# Mutations in a minibinder against BgtE-20050

The target was BgtE-20050 from *Blumeria graminis*.

Target sequence: MKFINVTLITTTISLFTSFVAAQNSEDFILFACIGVDFYKKSVQDSAAKSHRLGRETINGYPTFYNLRGLPGSRPHKLFPMIPNIHVYNGESDLRYFLIVDSEGDYQGMVYQTRSRYEPCTRVTHEFMR

Starting binder sequence: SIIEILKRIQKDLQRAQRRLIRWLEKNYKKKGKEKEVRAAKKALKIVQKALKTVSDTVWELEA

Predicted complex (target, then binder):
């Protein structure tokens, strides 16, 4: 959410609802990561947890991630995403990561090969249901 | 090497996945395209399963 904070809670909710409705045609649904799908709710909640942790970590995550050309506000961090787990809480076997910017906004996902991170595909329309 | 062959297969499958996703995003609501959309969804599911298998195999062979 990139729009300015409105000081009144009720006003903020009303303005947020209006902007969300106006942007539904660009809605994100999931990230497809080399045959594994990560759905929007899990992505949103994971970004929020990464941001809430601040400088605290779970097994070294979130961790700083420095790649040129990333959208959003620097610095960025990687936060694990585990297949079939709603939000990371210390599980092992880390292969998939959410990119979260300094404002707590998710910017994409990557999956790890032995040599590098590769981007996941953003899916913006509901055709899999 | 077998690893390099599998990595090439993985790349081709990723390209196919992206093409299927983009085609579906443009066409899934179009009247008269329902059969093609069902076929593309089936193909996408097959590609996704293959990607998971190949990716896991490459991961294990490189360990």
């Amino acid at each position: 959410m990139k729009f300015i904070n409105v000081t009144l809670i009720t006003t903020t909710i009303s303005l947020f609802t209006s902007f969300v409705a106006a942007q539904n045609s660009e809605d994100f649904i999931l990230f497809a990561c080399i045959g594994v799908d990560f759905y929007k709710k899990s992505v949103q909640d994971s970004a929020a947890k990464s941001h809430r942790l601040g400088r605290e970590t779970i097994n070294g995550y979130p961790t700083f991630y420095n790649l040129r050309g990333l959208p959003g506000s620097r610095p960025h961090k990687l936060f694990p995403m585990i297949p079939n787990i709603h939000v990371y809480n210390g599980e092992s076997d880390l292969r998939y990561f959410l990119i979260v910017d300094s404002e707590g906004d998710y910017q994409g996902m990557v999956y790890q090969t032995r040599s590098r991170y590769e981007p996941c595909t953003r899916v913006t329309h509901e055709f899999m249901r | 090497s077998i690893i390099e062959i599998l990595k090439r297969i993985q790349k081709d499958l990723q390209r196919a996945q992206r093409r299927l996703i983009r085609w579906l995003e443009k066409n899934y609501k179009k009247k008269g395209k329902e059969k093609e959309v069902r076929a593309a969804k089936k193909a996408l599911k097959i590609v996704q399963k293959a990607l998971k298998t190949v990716s896991d195999t490459v991961w294990e062979l490189e360990a």

All structures and mutation effects were inferred from computational predictions, not measured.

## The second helix and target residues D37, R95 and R114

The first mutant, W59I, replaced a tryptophan in the binder's second helix that lay against target R95, T113 and R114 and made a backbone hydrogen bond to R114. The variant was predicted to lose much of its affinity, so the starting design remained the current lead. The mutant could not be placed reliably on the target, but the result suggested that isoleucine was a poor substitute for the broad indole ring.

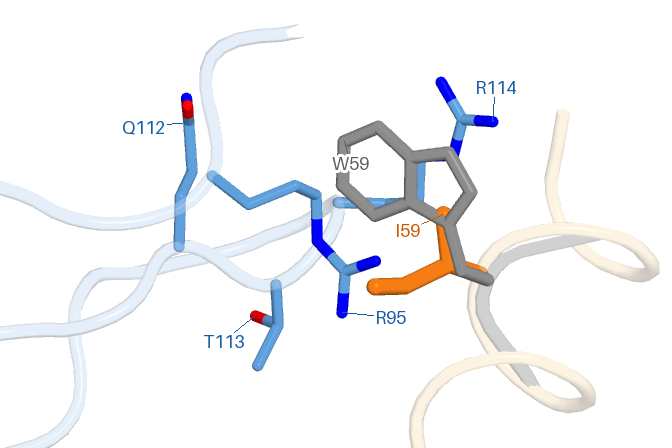
W59I overlaid on the earlier design's pose beside target R95, Q112, T113 and R114, with the old side chain gray, the new one orange and target residues blue. In every panel, a dashed line is a polar contact in that particular model; the description keeps to bonds found in a majority of the models.

Q48K changed a second-helix glutamine that hydrogen-bonded to target D37. The binder ended up with better predicted binding, and this mutant became the current lead. K48 formed a salt bridge with D37 and rested against target G35, so a positive charge probably suited this acidic site better than a neutral amide.

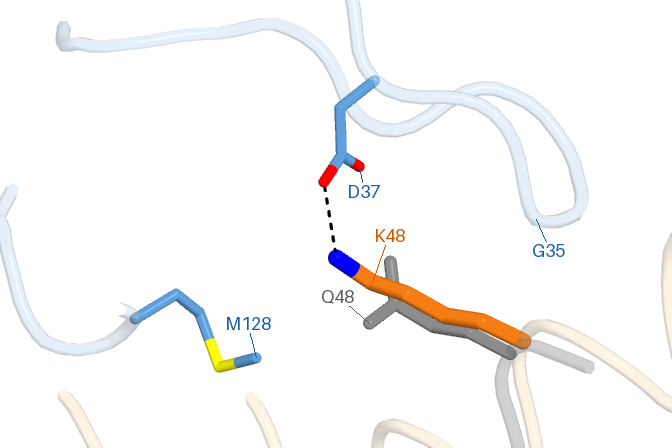
Q48K with target G35, D37 and M128.

E62Y altered a glutamate near the end of the second helix that leaned on target R114. With this mutation, predicted affinity fell. The tyrosine still met R114, but binder W59 lost contact with target T113. Removing a negative charge beside the arginine, or disturbing the tryptophan, may have been responsible.

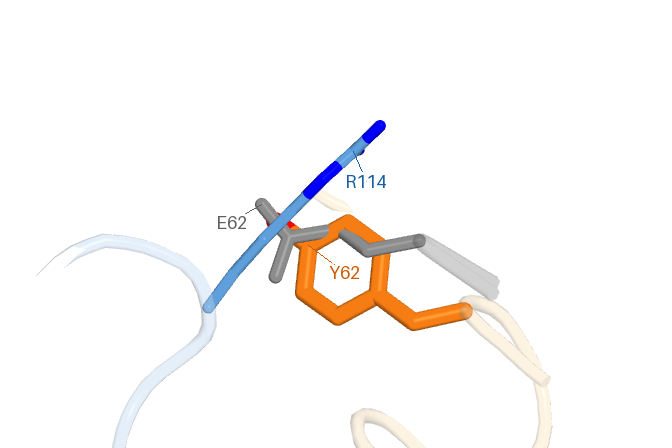
E62Y beside target R114.

## The target-facing sides of both helices

Q17Y replaced a first-helix glutamine that only grazed target A32, G35 and T121. In the prediction, the mutant looked like a wash, and it was not kept. The ring settled against A32 and binder K52 reached target G35, but this extra contact apparently added little.

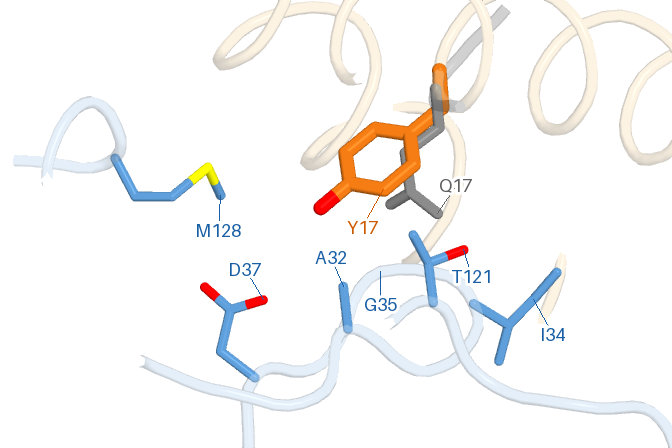
Q17Y among target A32, I34, G35, D37, T121 and M128.

R18S+K41Y changed both helices. Binder R18 had brushed target T121, while K41 lay against target F127 and hydrogen-bonded to its backbone. The computed outcome was a less stable complex. S18 stayed marginal, and Y41 touched target F127 and M128 without the hydrogen bond. Nearby contacts shifted, with binder I21 losing F127 and binder Y28 gaining a hydrogen bond to target H125. The missing backbone bond was a plausible cause, although neither mutation was tested alone.

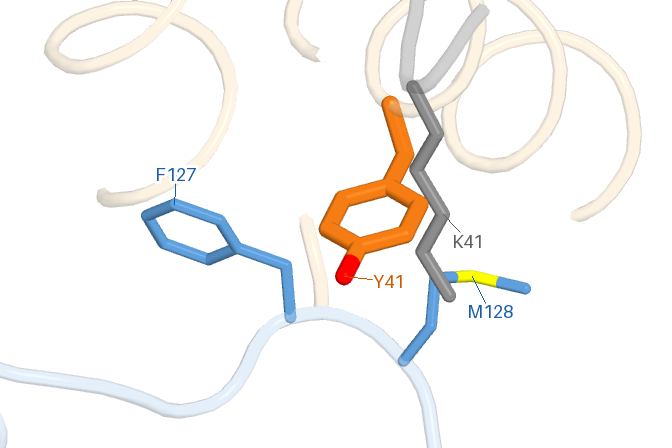
K41Y, from R18S+K41Y, with target F127 and M128.

D56I replaced a second-helix aspartate that formed a salt bridge with target R95. The variant was predicted to lose affinity. Isoleucine hardly reached the arginine, and new contacts from binder K41 and K45 to target M128 apparently did not make up for the lost charge pair.

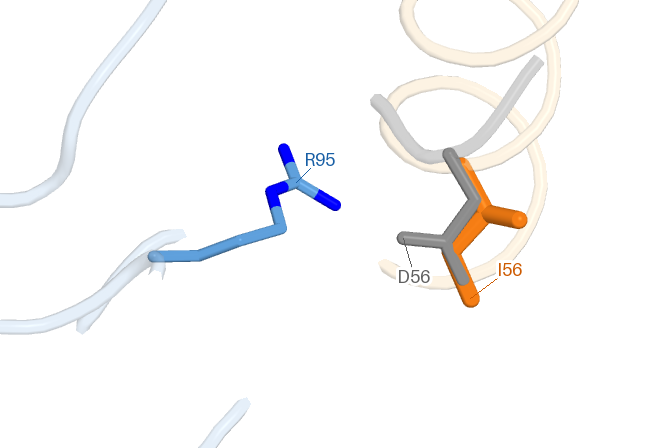
D56I beside target R95.

K48Y exchanged the lysine that touched target G35 and paired with D37. The modelled binder ended up binding worse. Tyrosine contacted both residues and hydrogen-bonded to D37. Both neutral hydrogen-bonding residues tried here had thus trailed lysine, which pointed to charge as the useful feature.

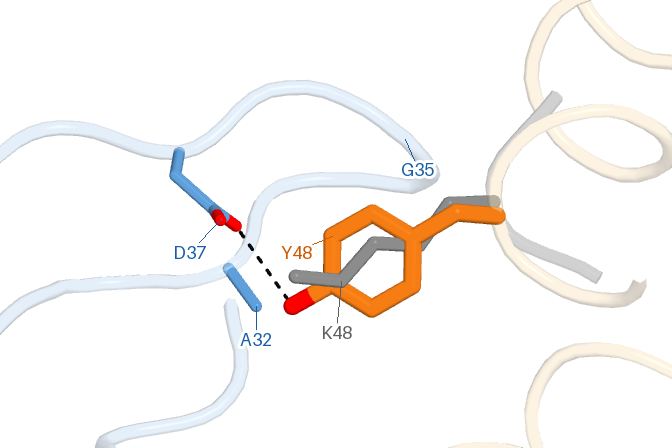
K48Y with target A32, G35 and D37.

## The target's C-terminal segment and the surface around R95

E25R reversed the charge of a first-helix glutamate that hydrogen-bonded to the backbone and side chain of target T124 and lay against H125 and F127. With arginine there, expected affinity dropped. Only a glancing contact with F127 remained, suggesting that the longer, positive side chain could not fill the glutamate's hydrogen-bonding role.

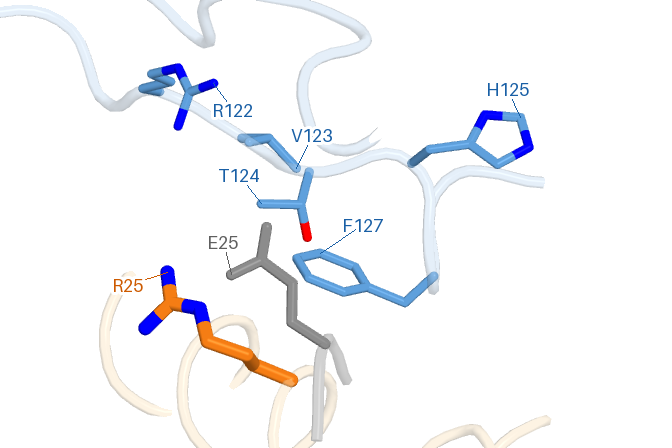
E25R with target R122, V123, T124, H125 and F127.

W59F put a smaller aromatic ring in place of the tryptophan spanning target R95, T113 and R114. The mutant looked like a step backward in predicted binding. F59 retained only R95, so aromatic character without the reach of the indole seemed insufficient.

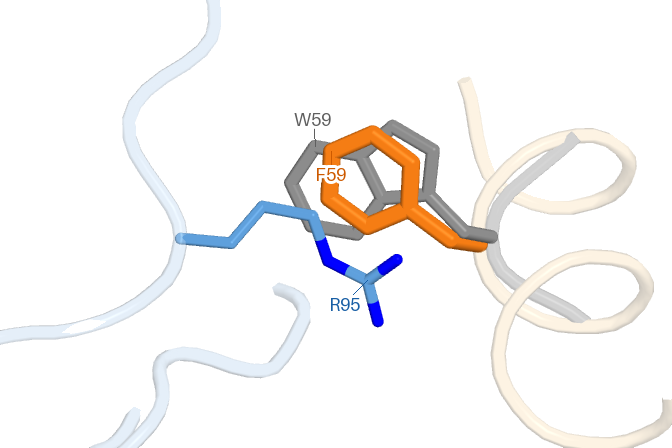
W59F beside target R95, with the old binder overlaid on the new pose.

E25Y returned to the glutamate that bonded to target T124 and touched H125 and F127. The predicted effect was to destabilize the complex. Tyrosine preserved the packing against H125 and F127 but, like arginine, made no hydrogen bonds to T124, which likely accounted for the decline in this background.

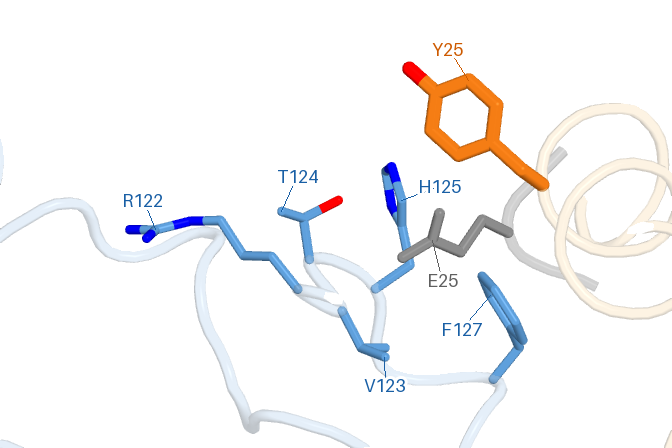
E25Y with target R122, V123, T124, H125 and F127.

W59I was then made in the K48 background, again removing the ring that covered target R95, T113 and R114. The variant was predicted to suffer a large loss of affinity. No dependable binding arrangement emerged, so there were no new contacts to interpret.

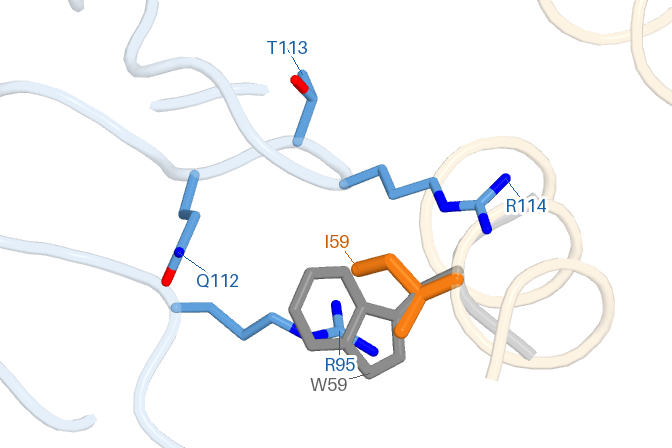
W59I superimposed on the earlier design's pose, with target R95, Q112, T113 and R114.

I21F+K26R altered two first-helix residues: I21 sat against target V123 and F127, whereas K26 had no lasting target contact. The binder ended up binding better in the prediction, and both mutations entered the current lead. F21 kept V123 and F127 and added target H125 and M128, although binder E25 lost its bond to the target T124 side chain. R26 also made no lasting contact, so the wider reach of phenylalanine was a plausible explanation, but the pair was not separated.

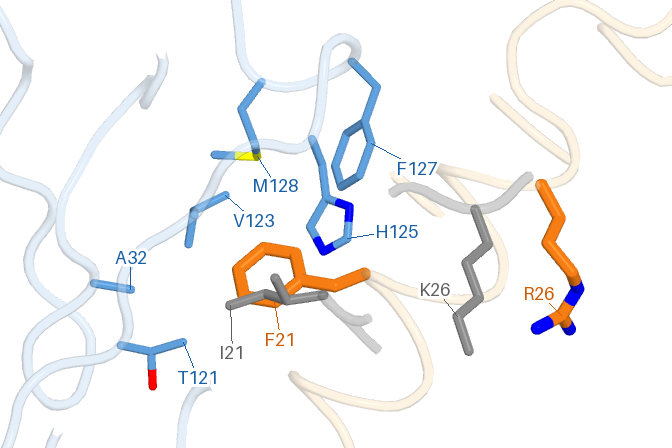
I21F+K26R with target A32, T121, V123, H125, F127 and M128.

S55Y enlarged a second-helix serine that touched target I34 and hydrogen-bonded to R95. When the binder carried it, predicted affinity rose sharply, making this mutant the current lead. Y55 kept both interactions, lay against target Y111 and hydrogen-bonded to the backbone of target Q112. The ring probably filled space that serine had left open while still offering a hydroxyl. Elsewhere, binder K41 regained its bond to the target F127 backbone.

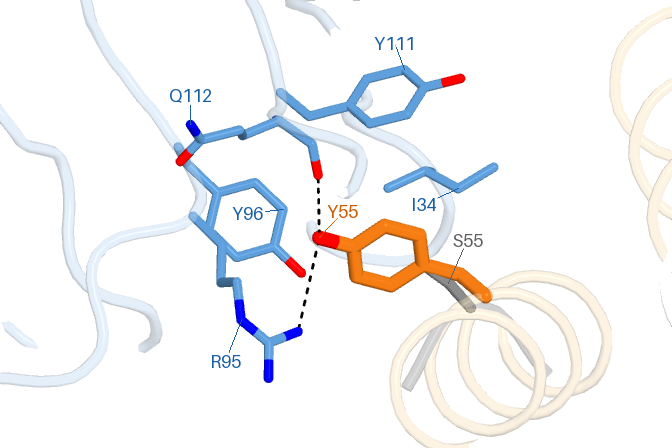
S55Y among target I34, R95, Y96, Y111 and Q112.

## The surfaces around target A32, Y111, R114 and F127

F21V shortened a side chain that now contacted target A32, T121, V123, F127 and M128. The mutant looked like a setback for predicted affinity. Valine only skimmed F127, and binder K41 lost its bond to that residue's backbone. The small, branched nonpolar group apparently gave up the ring's packing with little in exchange.

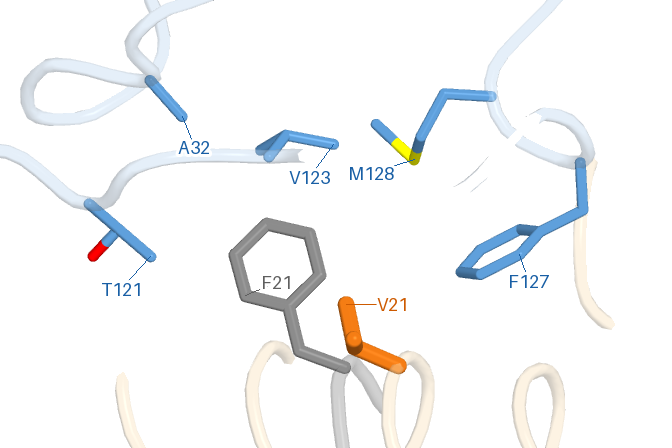
F21V with target A32, T121, V123, F127 and M128.

Q17F+Y28F changed a glutamine that lightly touched target A32 and a binder loop tyrosine that rested on target F127. The computed stability of the complex was essentially unchanged, and the pair was not kept. F17 reached target M128, and F28 met both H125 and F127. These gains may have been offset as binder F21 lost target A32 and binder K41 lost its hydrogen bond.

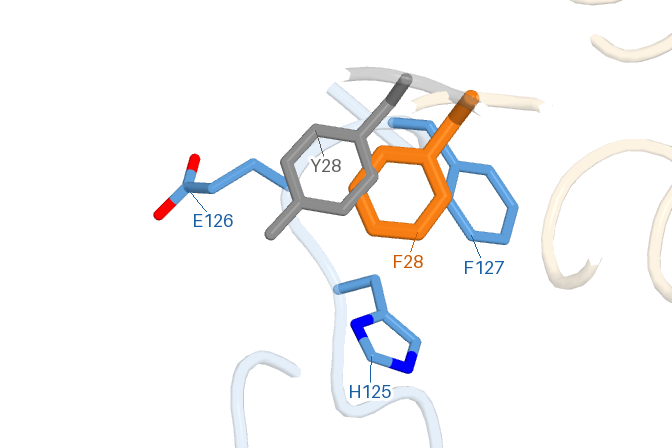
Y28F, from Q17F+Y28F, with target H125, E126 and F127.

W59I was next tested alongside Y55, where the tryptophan covered target R95, T113 and R114 and made a backbone hydrogen bond to R114. The variant was predicted to bind far more weakly. This time it could be placed: I59 touched R95 and T113 but lost both interactions with R114. Added contacts from binder Y55 to target R95 and Y96 apparently could not replace the indole.

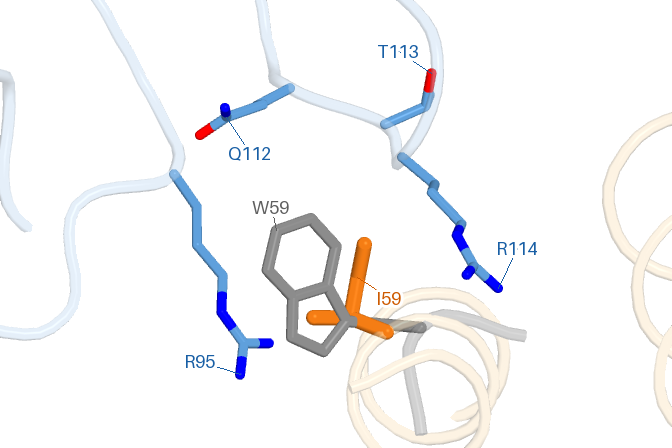
W59I with target R95, Q112, T113 and R114.

F21D put a carboxylate in place of the ring lying against target A32, T121, V123, F127 and M128. The binder ended up with about the same predicted binding, and the current lead kept F21. D21 contacted target H125 and F127, binder E25 bonded to the target E126 backbone, and binder Q14 and K41 lost their hydrogen bonds. Rearrangement may have compensated for the ring, but the contacts did not clearly explain why aspartate was tolerated when valine was not.

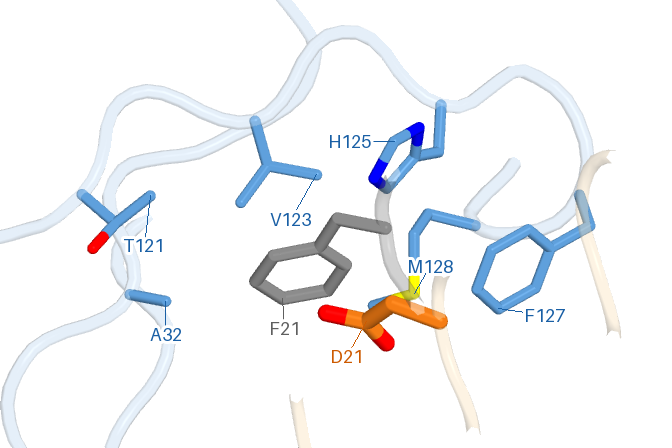
F21D with target A32, T121, V123, H125, F127 and M128.

W59D introduced an acid where the tryptophan met target R95, T113 and R114. With this mutation, expected affinity fell steeply. D59 formed a salt bridge with R95 but lost T113 and R114. Despite its arginines, this patch seemed to need broad coverage from position 59 more than an opposite charge.

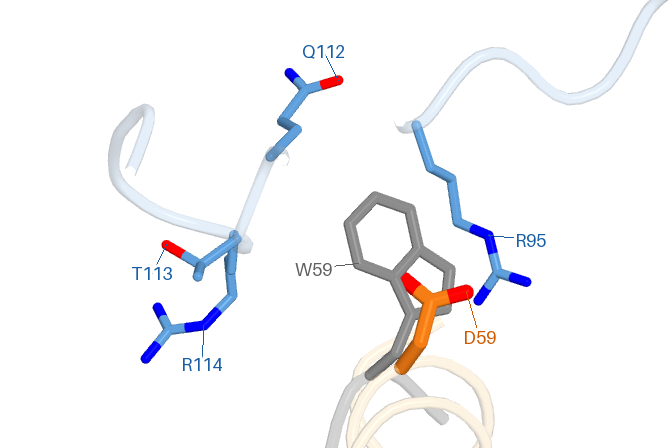
W59D with target R95, Q112, T113 and R114.

Q14Y+K52I replaced a first-helix glutamine that touched target I34 and hydrogen-bonded to Y111, and a second-helix lysine lying along target G35 and V36. The mutant looked like a large step backward in the prediction. Y14 contacted I34 and Y111 and bonded to the backbones of target A32 and P119, but lost the bond to Y111, while I52 kept only G35. Either loss, or the removal of the lysine's charge, could have mattered, and the two mutations' effects could not be separated.

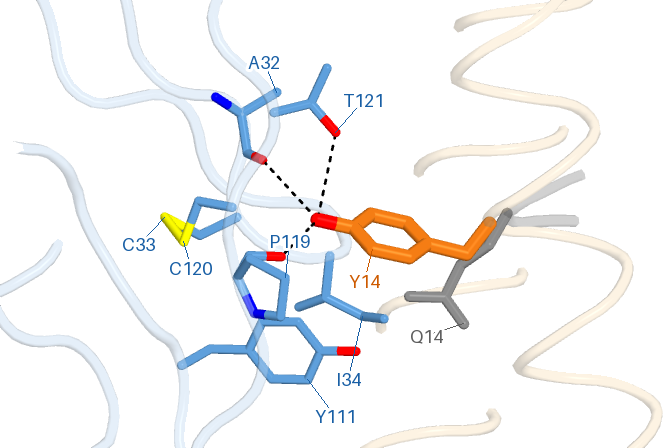
Q14Y, from Q14Y+K52I, with target A32, C33, I34, Y111, P119, C120 and T121.

## The interface as a whole

The best design was I21F+K26R+Q48K+S55Y. It was predicted to bind far better than the starting design, and its interface was modelled with confidence.

Final binder sequence: SIIEILKRIQKDLQRAQRRLFRWLERNYKKKGKEKEVRAAKKALKIVKKALKTVYDTVWELEA

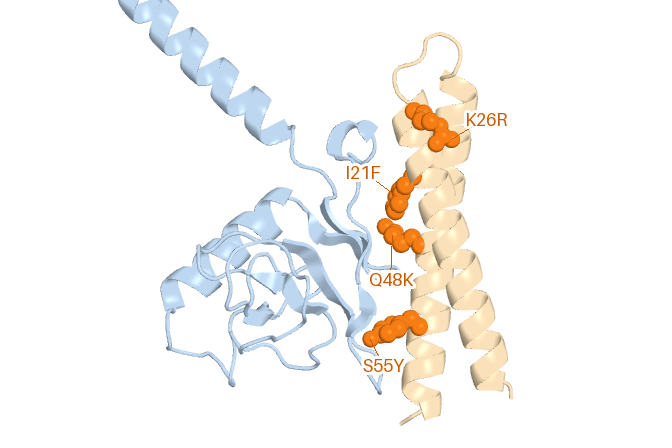
The final complex, with the target pale blue, the binder pale orange and side chains that differ from the start as orange spheres.

The predictions favored two large aromatic residues on the binder's second helix: tryptophan at 59 to span target R95, T113 and R114, and tyrosine at 55 to meet target I34 and Y111 while hydrogen-bonding to R95 and Q112. Around them, they favored complementary charges, with binder K48 facing target D37, binder D56 facing target R95 and binder E62 beside target R114.

Near target F127, the preferred design had phenylalanine at binder position 21, although the tolerance of aspartate showed that a ring was not essential. Glutamate at 25 was favored over arginine or tyrosine when tested. Evidence for retaining binder Q14, K41 and K52 came only from double mutants, and aromatic residues at 17 brought no evident benefit.

The predictions argued most consistently against shrinking W59, and also against valine at 21 and against trading the charges at 48, 56 or 62 for neutral bulk. On this target, they favored added packing that also preserved a position's existing polar interactions.